The surface this nanobody covers is a stretch of strands and loops where hydrophobic side chains lie among acidic ones. It belongs to the biotin carboxyl carrier protein of acetyl-CoA carboxylase from the TACK group of archaea.

Target sequence: MRRTMTPKRHGEGAVTAPMTGKILSVMVKKGDQVKVGQILCVLEAMKMENEIMAPKTGTVQEVYVSEDSSVSEGEALFVVS

Starting nanobody: QVQLVETGGGLVQAGGSLRLSCAASGNTSNVFRLGWYRQAPGKQRELVAAIYKKGSTFYADSVQGRFTISRDNAKNAVYLQMNSLTPEDTAVYFCNARAINLGNPSSPLDYWGQGTQVTVSS

A model of the two together, with the target as the first chain:
């Protein structure tokens, strides 16, 4: 059997890390209004900058990361609803 | 809205150093990232180094440990200290500013300088 423990399942509106890395910058805070495609943070992974974008228009309900946070693939970074 | 002017390029021997400067003017309040790109003949423009508003930095693997990006907020300037230069560093170097586009936040704005030539002779 090749089951592994998955990260905590995130709720609707979660924005997750597409890969393991380090947060270089966070552009939003709880309560901000954002549009689909708006940059929420920049993640350094695999020696590249990755702009993490809002998947939908809404309000930032939670921010789980700050500059220099280390994150794992699948880890929730924000909630947007 | 943001104007960028590079200086400091030139001809240098391999192993030498140069310091590039970029003066930013105009409305810089929404700029979240300043950086340096380079383009060698026949190659695509590539990111060399970036510095974020709170000071975090990013470097291309090819320059890590040799180049240092820094900023001077009082002068609205960004710098690239380039040490241990090799002929492979020969390129036009461009200053870049990336800004939040308040009118269309899904499409961030990029501003570019005109470029400054760096030539490293063997």
């Amino acid at each position: 059997m090749r089951r592994t423990m998955t990260p905590k399942r995130h709720g609707e509106g979660a924005v997750t890390a597409p890969m393991t890395g380090k947060i270089l910058s966070v552009m939003v805070k709880k309560g901000d209004q954002v549009k689909v495609g708006q940059i929420l943070c920049v993640l350094e992974a695999m020696k590249m900058e990755n702009e993490i974008m809002a998947p939908k228009t809404g309000t930032v309900q939670e921010v789980y990361v700050s500059e220099d946070s280390s994150v794992s693939e699948g880890e929730a970074l924000f909630v947007v609803s | 809205q943001v104007q960028l002017v590079e200086t400091g390029g030139g001809l240098v021997q391999a192993g030498g150093s140069l310091r590039l400067s970029c003066a930013a003017s105009g409305n810089t309040s929404n700029v979240f990232r300043l950086g340096w790109y380079r383009q060698a003949p026949g190659k695509q423009r590539e990111l060399v180094a970036a510095i974020y508003k709170k000071g975090s930095t990013f470097y291309a693997d090819s320059v890590q440990g040799r180049f240092t990006i820094s900023r001077d907020n009082a002068k609205n300037a960004v710098y690239l200290q380039m040490n241990s230069l090799t002929p492979e560093d020969t390129a036009v170097y461009f200053c870049n500013a990336r800004a939040i586009n308040l009118g269309n936040p899904s499409s961030p704005l990029d501003y570019w300088g005109q470029g400054t030539q760096v030539t490293v002779s063997s």

Every structure and outcome here is a computed prediction, with no laboratory measurement behind it. All mutations are in the binder, and residues are numbered sequentially along each chain, not by an antibody scheme.

Suppose R98Y is introduced into the starting design. What happens to binding?

Result: It probably weakens. Arg98 in CDR3 forms a salt bridge with target Glu51, whereas the mutant cannot be placed reliably. A positive charge may help beside this acidic patch.

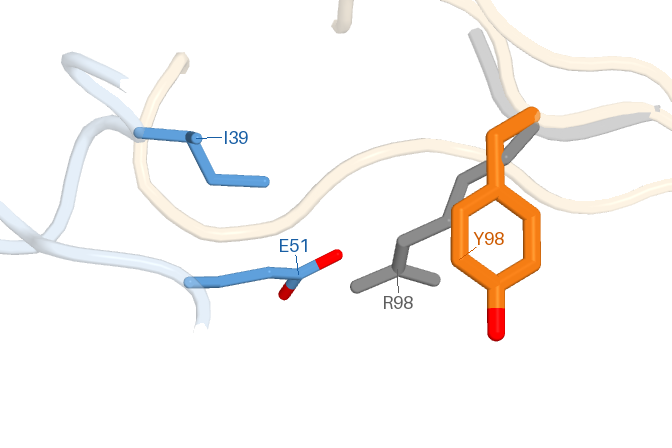
R98Y overlaid on the earlier pose, with the old side chain gray, the new one orange, and target Ile39 and Glu51 blue. Here and below, any dashes link polar atoms that lie close in one sampled model; the discussion ignores those that don't recur across predictions.

Which direction does binding move with Y52N, S56F and S106T?

Result: Downward, by prediction, with no dependable pose. In CDR2, Tyr52 rests against target Leu24, Ser25 and Val42 and hydrogen-bonds to Glu49. Asparagine is probably too small to do both, though the other mutations may share the blame.

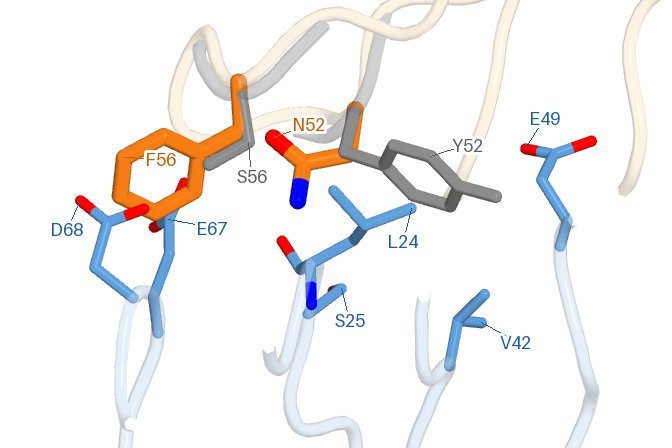
S56F and Y52N on the earlier pose, near target Leu24, Glu49 and Glu67.

Do R33Q, P105L and P108M together raise binding?

Result: No, they are predicted to lower it, and the pose is uncertain. Glutamine cannot keep Arg33's salt bridge to target Glu49. Replacing both prolines may also loosen CDR3 where it meets target Lys35, Gln38 and Ile39.

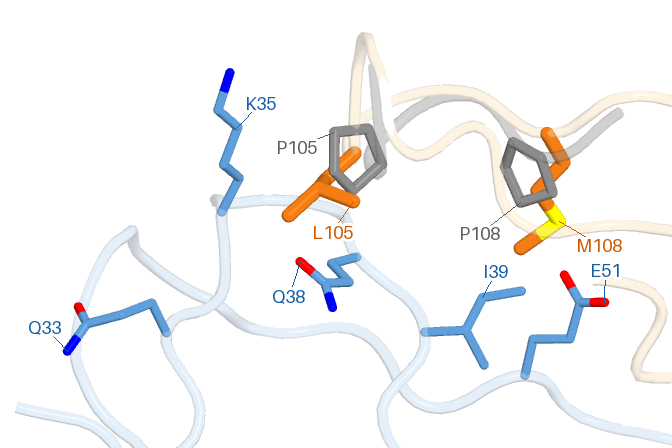
P108M and P105L on the earlier pose, near target Lys35, Gln38 and Ile39.

Would a mutant with F32R, S56H and R98H improve on the best design so far?

Result: No, it is a predicted setback, with no clear placement. Phe32's contact with target Met27, Ser56's hydrogen bonds to target Glu67 and Arg98's salt bridge are all at risk together.

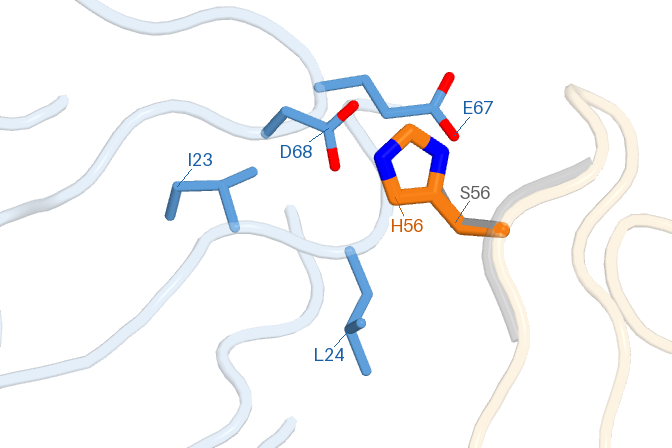
S56H on the earlier pose, near target Leu24, Glu67 and Asp68.

Is the effect of S56L, G103A and S106A on affinity positive, negative or null?

Result: Negative, as modelled, and the pose is unresolved. Gly103 has no steady contact, but Ser56 hydrogen-bonds to target Glu67 and Ser106 to the backbone of target Val36. Losing their hydroxyls may be the cost.

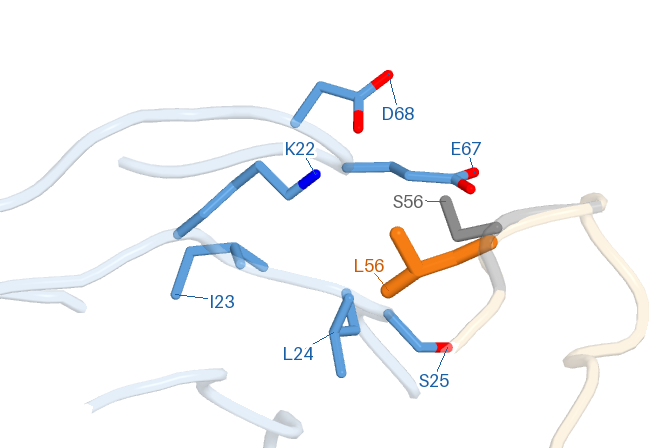
S56L on the earlier pose, near target Leu24 and Glu67.

What is the expected outcome of Y52F, R98I and P108L?

Result: Probably diminished binding, with no trustworthy pose. The mutant lacks the hydroxyl that reaches target Glu49 and the charge that pairs with target Glu51. Leucine's effect beside target Ile39 cannot be separated from these losses.

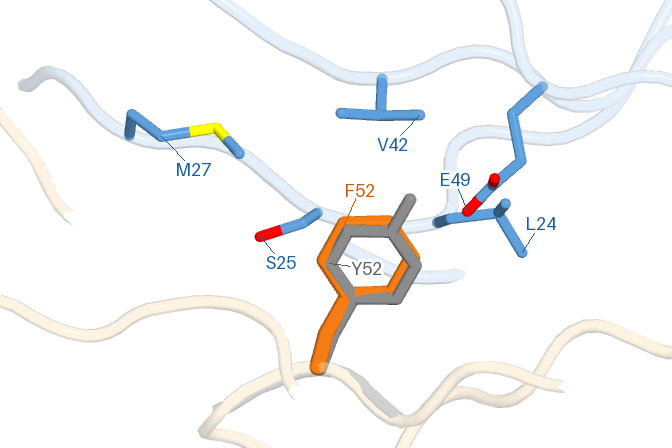
Y52F on the earlier pose, near target Leu24, Val42 and Glu49.

Suppose K54T and F58R are introduced. What happens to binding?

Result: It likely weakens, and the placement becomes doubtful. Lys54 leans on target Glu67, while Phe58 lies against target Glu44, Lys47, Met48 and Glu49. Flexible, charged arginine may replace that ring poorly despite the nearby acids, or threonine may be too short.

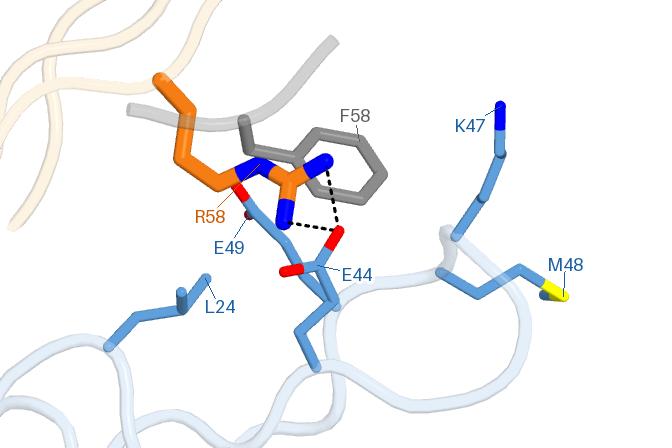
F58R beside target Glu44, Lys47, Met48 and Glu49.

Which way does binding move with R33N?

Result: Downward, in the prediction, and no reliable pose emerges. Short, neutral asparagine cannot reproduce the salt bridge to target Glu49. Since this mutation stands alone, it suggests that the CDR1 arginine helps anchor the binder.

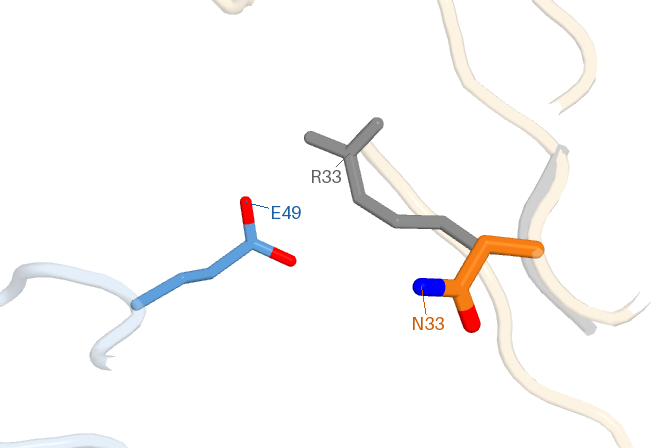
R33N on the earlier pose, near target Glu49.

Does combining R33K, R98S and S106D raise binding?

Result: No, computed binding falls and the pose is unclear. Lysine keeps a charge for target Glu49, with less reach, but serine offers none to target Glu51. Aspartate adds a negative charge that this acidic surface may repel.

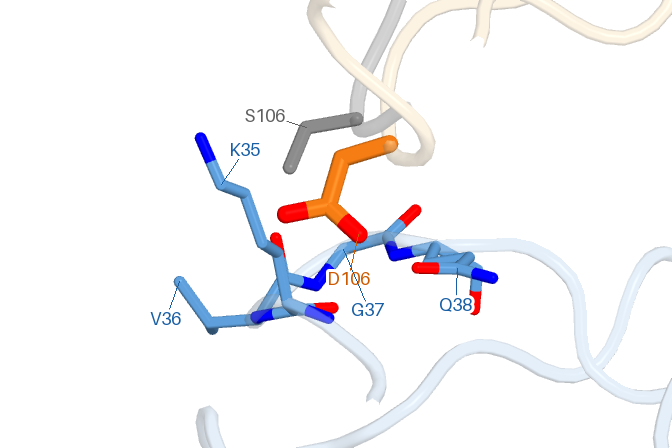
S106D on the earlier pose, near target Val36 and Gly37.

Would switching to the S56G, S106G and P108I mutant be an improvement?

Result: No, a setback is predicted, without a settled pose. The glycines remove side-chain hydrogen bonds to target Glu67 and Val36. Together with the loss of proline, they may leave the loops too flexible.

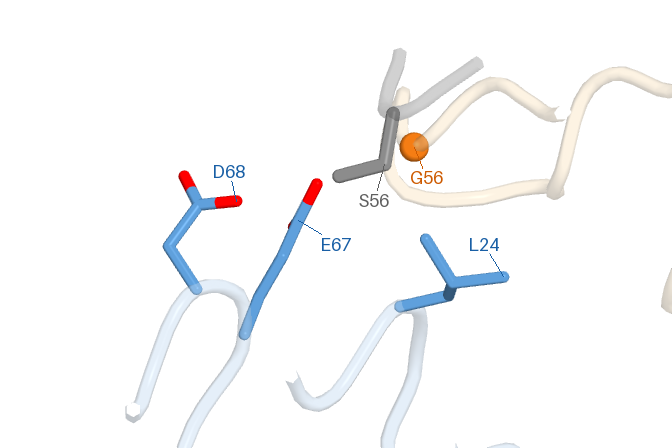
S56G beside target Leu24, Glu67 and Asp68.

Is the effect of F32L, S56H and F58E on affinity positive, negative or null?

Result: Negative, by prediction, with the placement in doubt. Glutamate at binder position 58 could be repelled by target Glu44 and Glu49, although the changes facing target Met27 and Glu67 may also contribute.

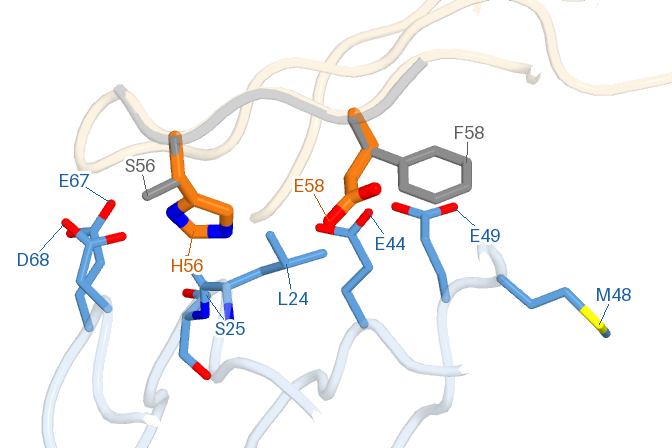
F58E and S56H on the earlier pose, near target Glu44, Glu49 and Glu67.

What is the expected outcome of P108F?

Result: Probably improved binding, and this mutant becomes the best design so far. Pro108 touches only target Ile39, whereas Phe108 also reaches Met27, Val42 and Glu51 on the target. The larger ring appears to cover a mostly hydrophobic patch.

Elsewhere, Lys54 gains a backbone hydrogen bond to target Glu67, and Pro105 a backbone-to-backbone one with target Ile39. Tyr52 loses contact with target Val42 and Ser56 with target Leu24. Arg98's salt bridge also disappears, so this design can apparently do without it.

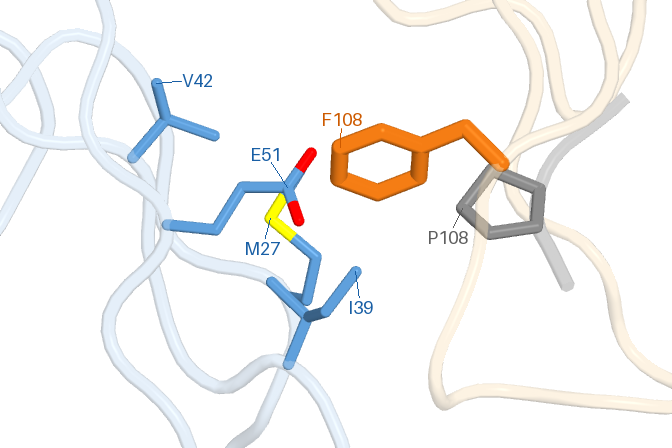
P108F, with the old binder laid onto the new pose, near target Met27, Ile39, Val42 and Glu51.

Suppose P105D is added to the design carrying P108F. What happens to binding?

Result: It probably weakens greatly, leaving no credible pose. Pro105 sits against target Gln38, and its rigid ring may position the backbone for the hydrogen bond with target Ile39. Aspartate gives up that restraint and adds negative charge.

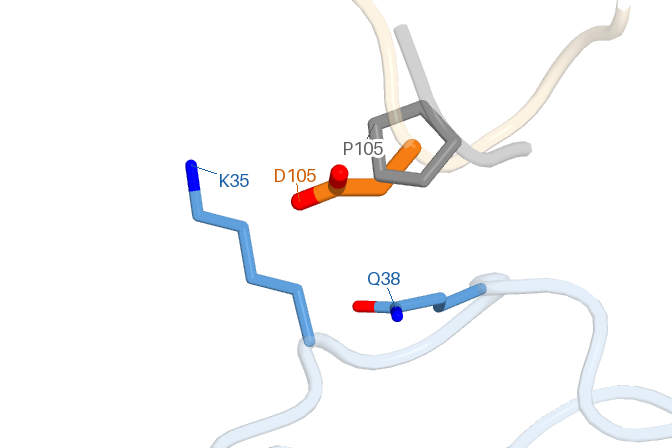
P105D beside target Lys35 and Gln38.

Which direction does binding move with Y52L, F58Y and P105H?

Result: Sharply downward, as modelled, and the pose is uncertain. Leucine cannot make Tyr52's hydrogen bond to target Glu49, and CDR3 again loses its proline beside target Gln38. The share of F58Y is unknown.

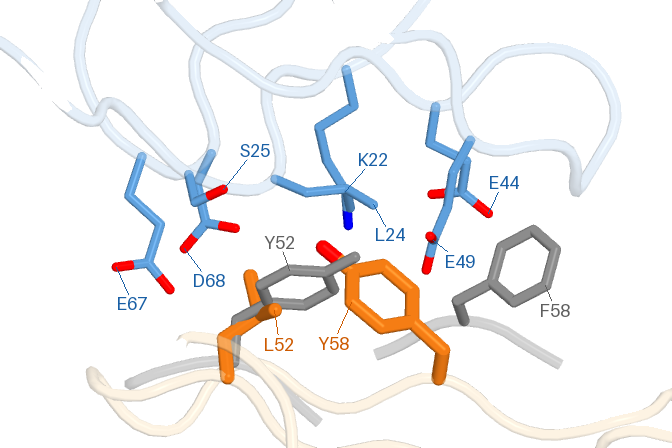
F58Y and Y52L beside target Leu24, Ser25, Glu44 and Glu49.

Do F58Y, S106T and S107G raise binding?

Result: No, predicted binding drops, with no firm placement. Both binder serines only graze the target, so their contacts explain little. An added hydroxyl near target Glu44 and Glu49 might fit poorly, or glycine might loosen CDR3.

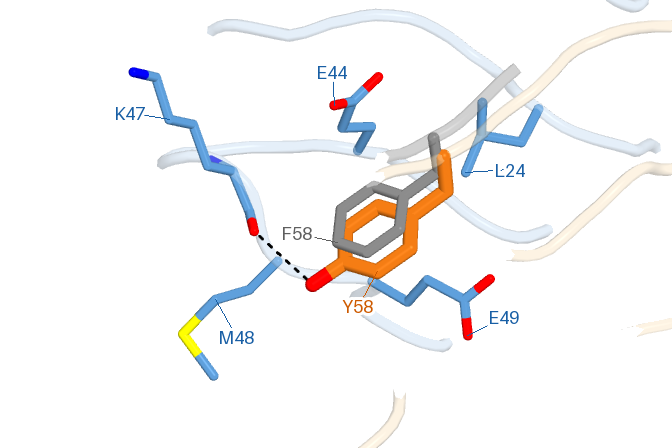
F58Y beside target Glu44, Lys47, Met48 and Glu49.

Would adding F58I and A99S improve the best design so far?

Result: Yes, an improvement is predicted, and both are carried forward with P108F. Ile58 keeps the contacts with target Glu44 and Glu49 and trades target Lys47 and Met48 for Leu24, a plausible partner for a branched hydrophobic side chain. Tyr52 now also presses against target Glu49.

Meanwhile, Ser56 loses its packing and backbone hydrogen bond with target Glu67, and binder Asp61 its packing with target Lys47. Position 99 has no steady contact before or after, but an indirect contribution remains possible.

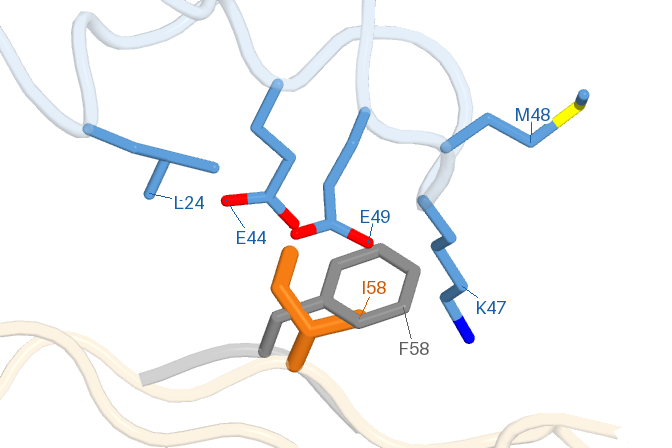
F58I beside target Leu24, Glu44 and Glu49.

Is the effect of F32L, Y52H and F108H on affinity positive, negative or null?

Result: Strongly negative, by prediction, with no dependable pose. The original rings cover a surface that includes target Leu24, Met27, Ile39 and Val42. Leucine and the more polar histidines probably cover it less well.

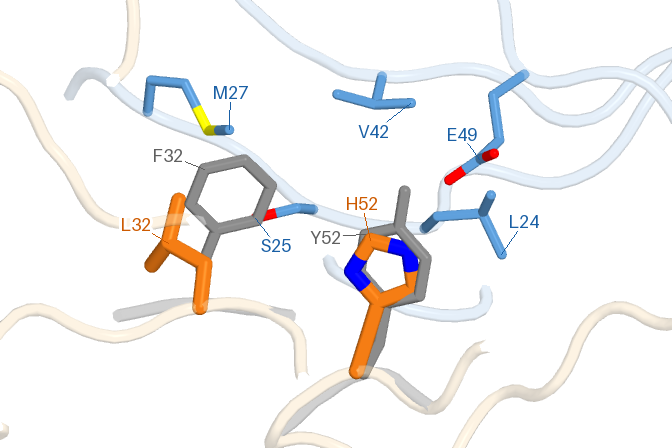
Y52H and F32L on the earlier pose, near target Leu24, Met27 and Glu49.

What is the expected outcome of N30D, G103R and S107K?

Result: Probably improved binding, and all three join the best design so far. The contacts do not explain it: before and after, positions 30 and 103 have no steady partner and 107 merely brushes target Ile39. The net gain in positive charge may suit the acidic surface.

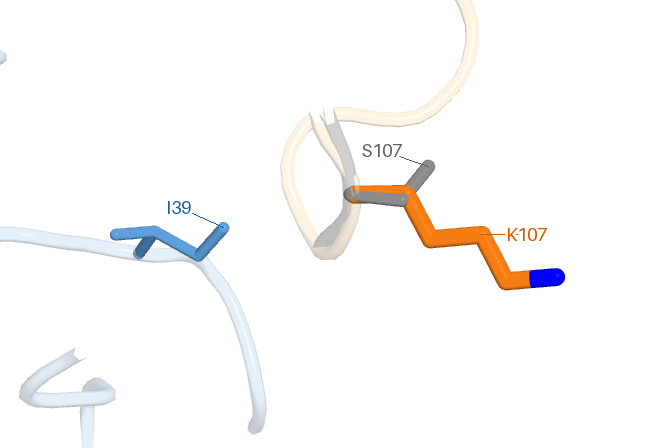
S107K beside target Ile39.

Suppose Y52W is introduced. What happens to binding?

Result: It probably weakens greatly. Trp52 still touches target Leu24 and Glu49, but loses the contact with target Ser25 and the hydrogen bond to Glu49. Binder Ile58 also parts from target Leu24. The site seems to need tyrosine's size and hydroxyl as well as an aromatic ring.

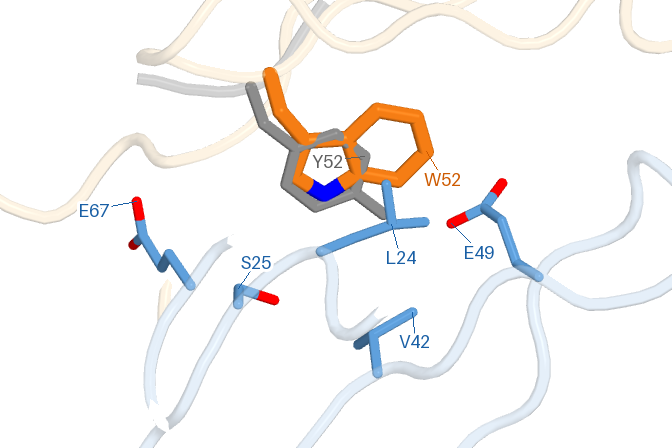
Y52W beside target Leu24, Ser25 and Glu49.

The best design overall carries N30D, F58I, A99S, G103R, S107K and P108F. It is predicted to be far better than the start, with a confidently modelled interface.

Final sequence: QVQLVETGGGLVQAGGSLRLSCAASGNTSDVFRLGWYRQAPGKQRELVAAIYKKGSTIYADSVQGRFTISRDNAKNAVYLQMNSLTPEDTAVYFCNARSINLRNPSKFLDYWGQGTQVTVSS

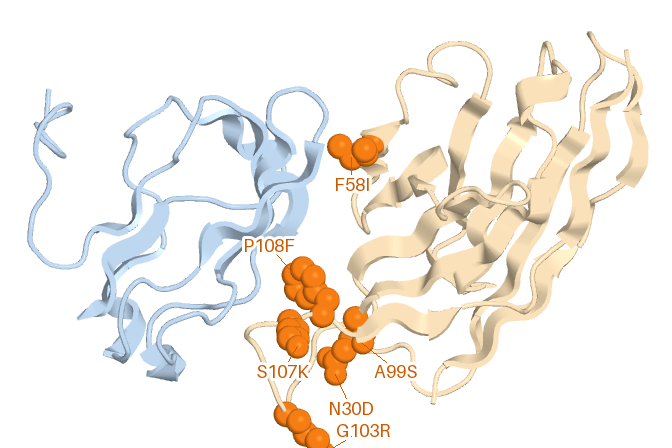
The final complex, with the target pale blue, the binder pale orange and side chains that differ from the start as orange spheres.

Against this target, the predictions favor hydrophobic cover combined with well-placed polar partners. Phe108 spans target Met27, Ile39, Val42 and Glu51, with Phe32 also on Met27. Tyr52 and a hydrophobic residue at 58, isoleucine in the best design, meet target Leu24 and Glu49. That glutamate also takes a hydrogen bond from Tyr52 and a salt bridge from Arg33. Pro105 holds CDR3 against target Gln38 and Ile39, while Lys54 meets target Glu67 and the small, polar Ser56 ends up hydrogen-bonded to target Asp68.

Single mutations argue against tryptophan at 52, asparagine at 33, aspartate at 105 and, in the starting design, tyrosine at 98. Less certainly, since the evidence comes from combined mutations, the predictions disfavor replacing Ser56, putting charged residues or tyrosine at 58, and exchanging the rings at 32, 52 and 108 for smaller or more polar side chains.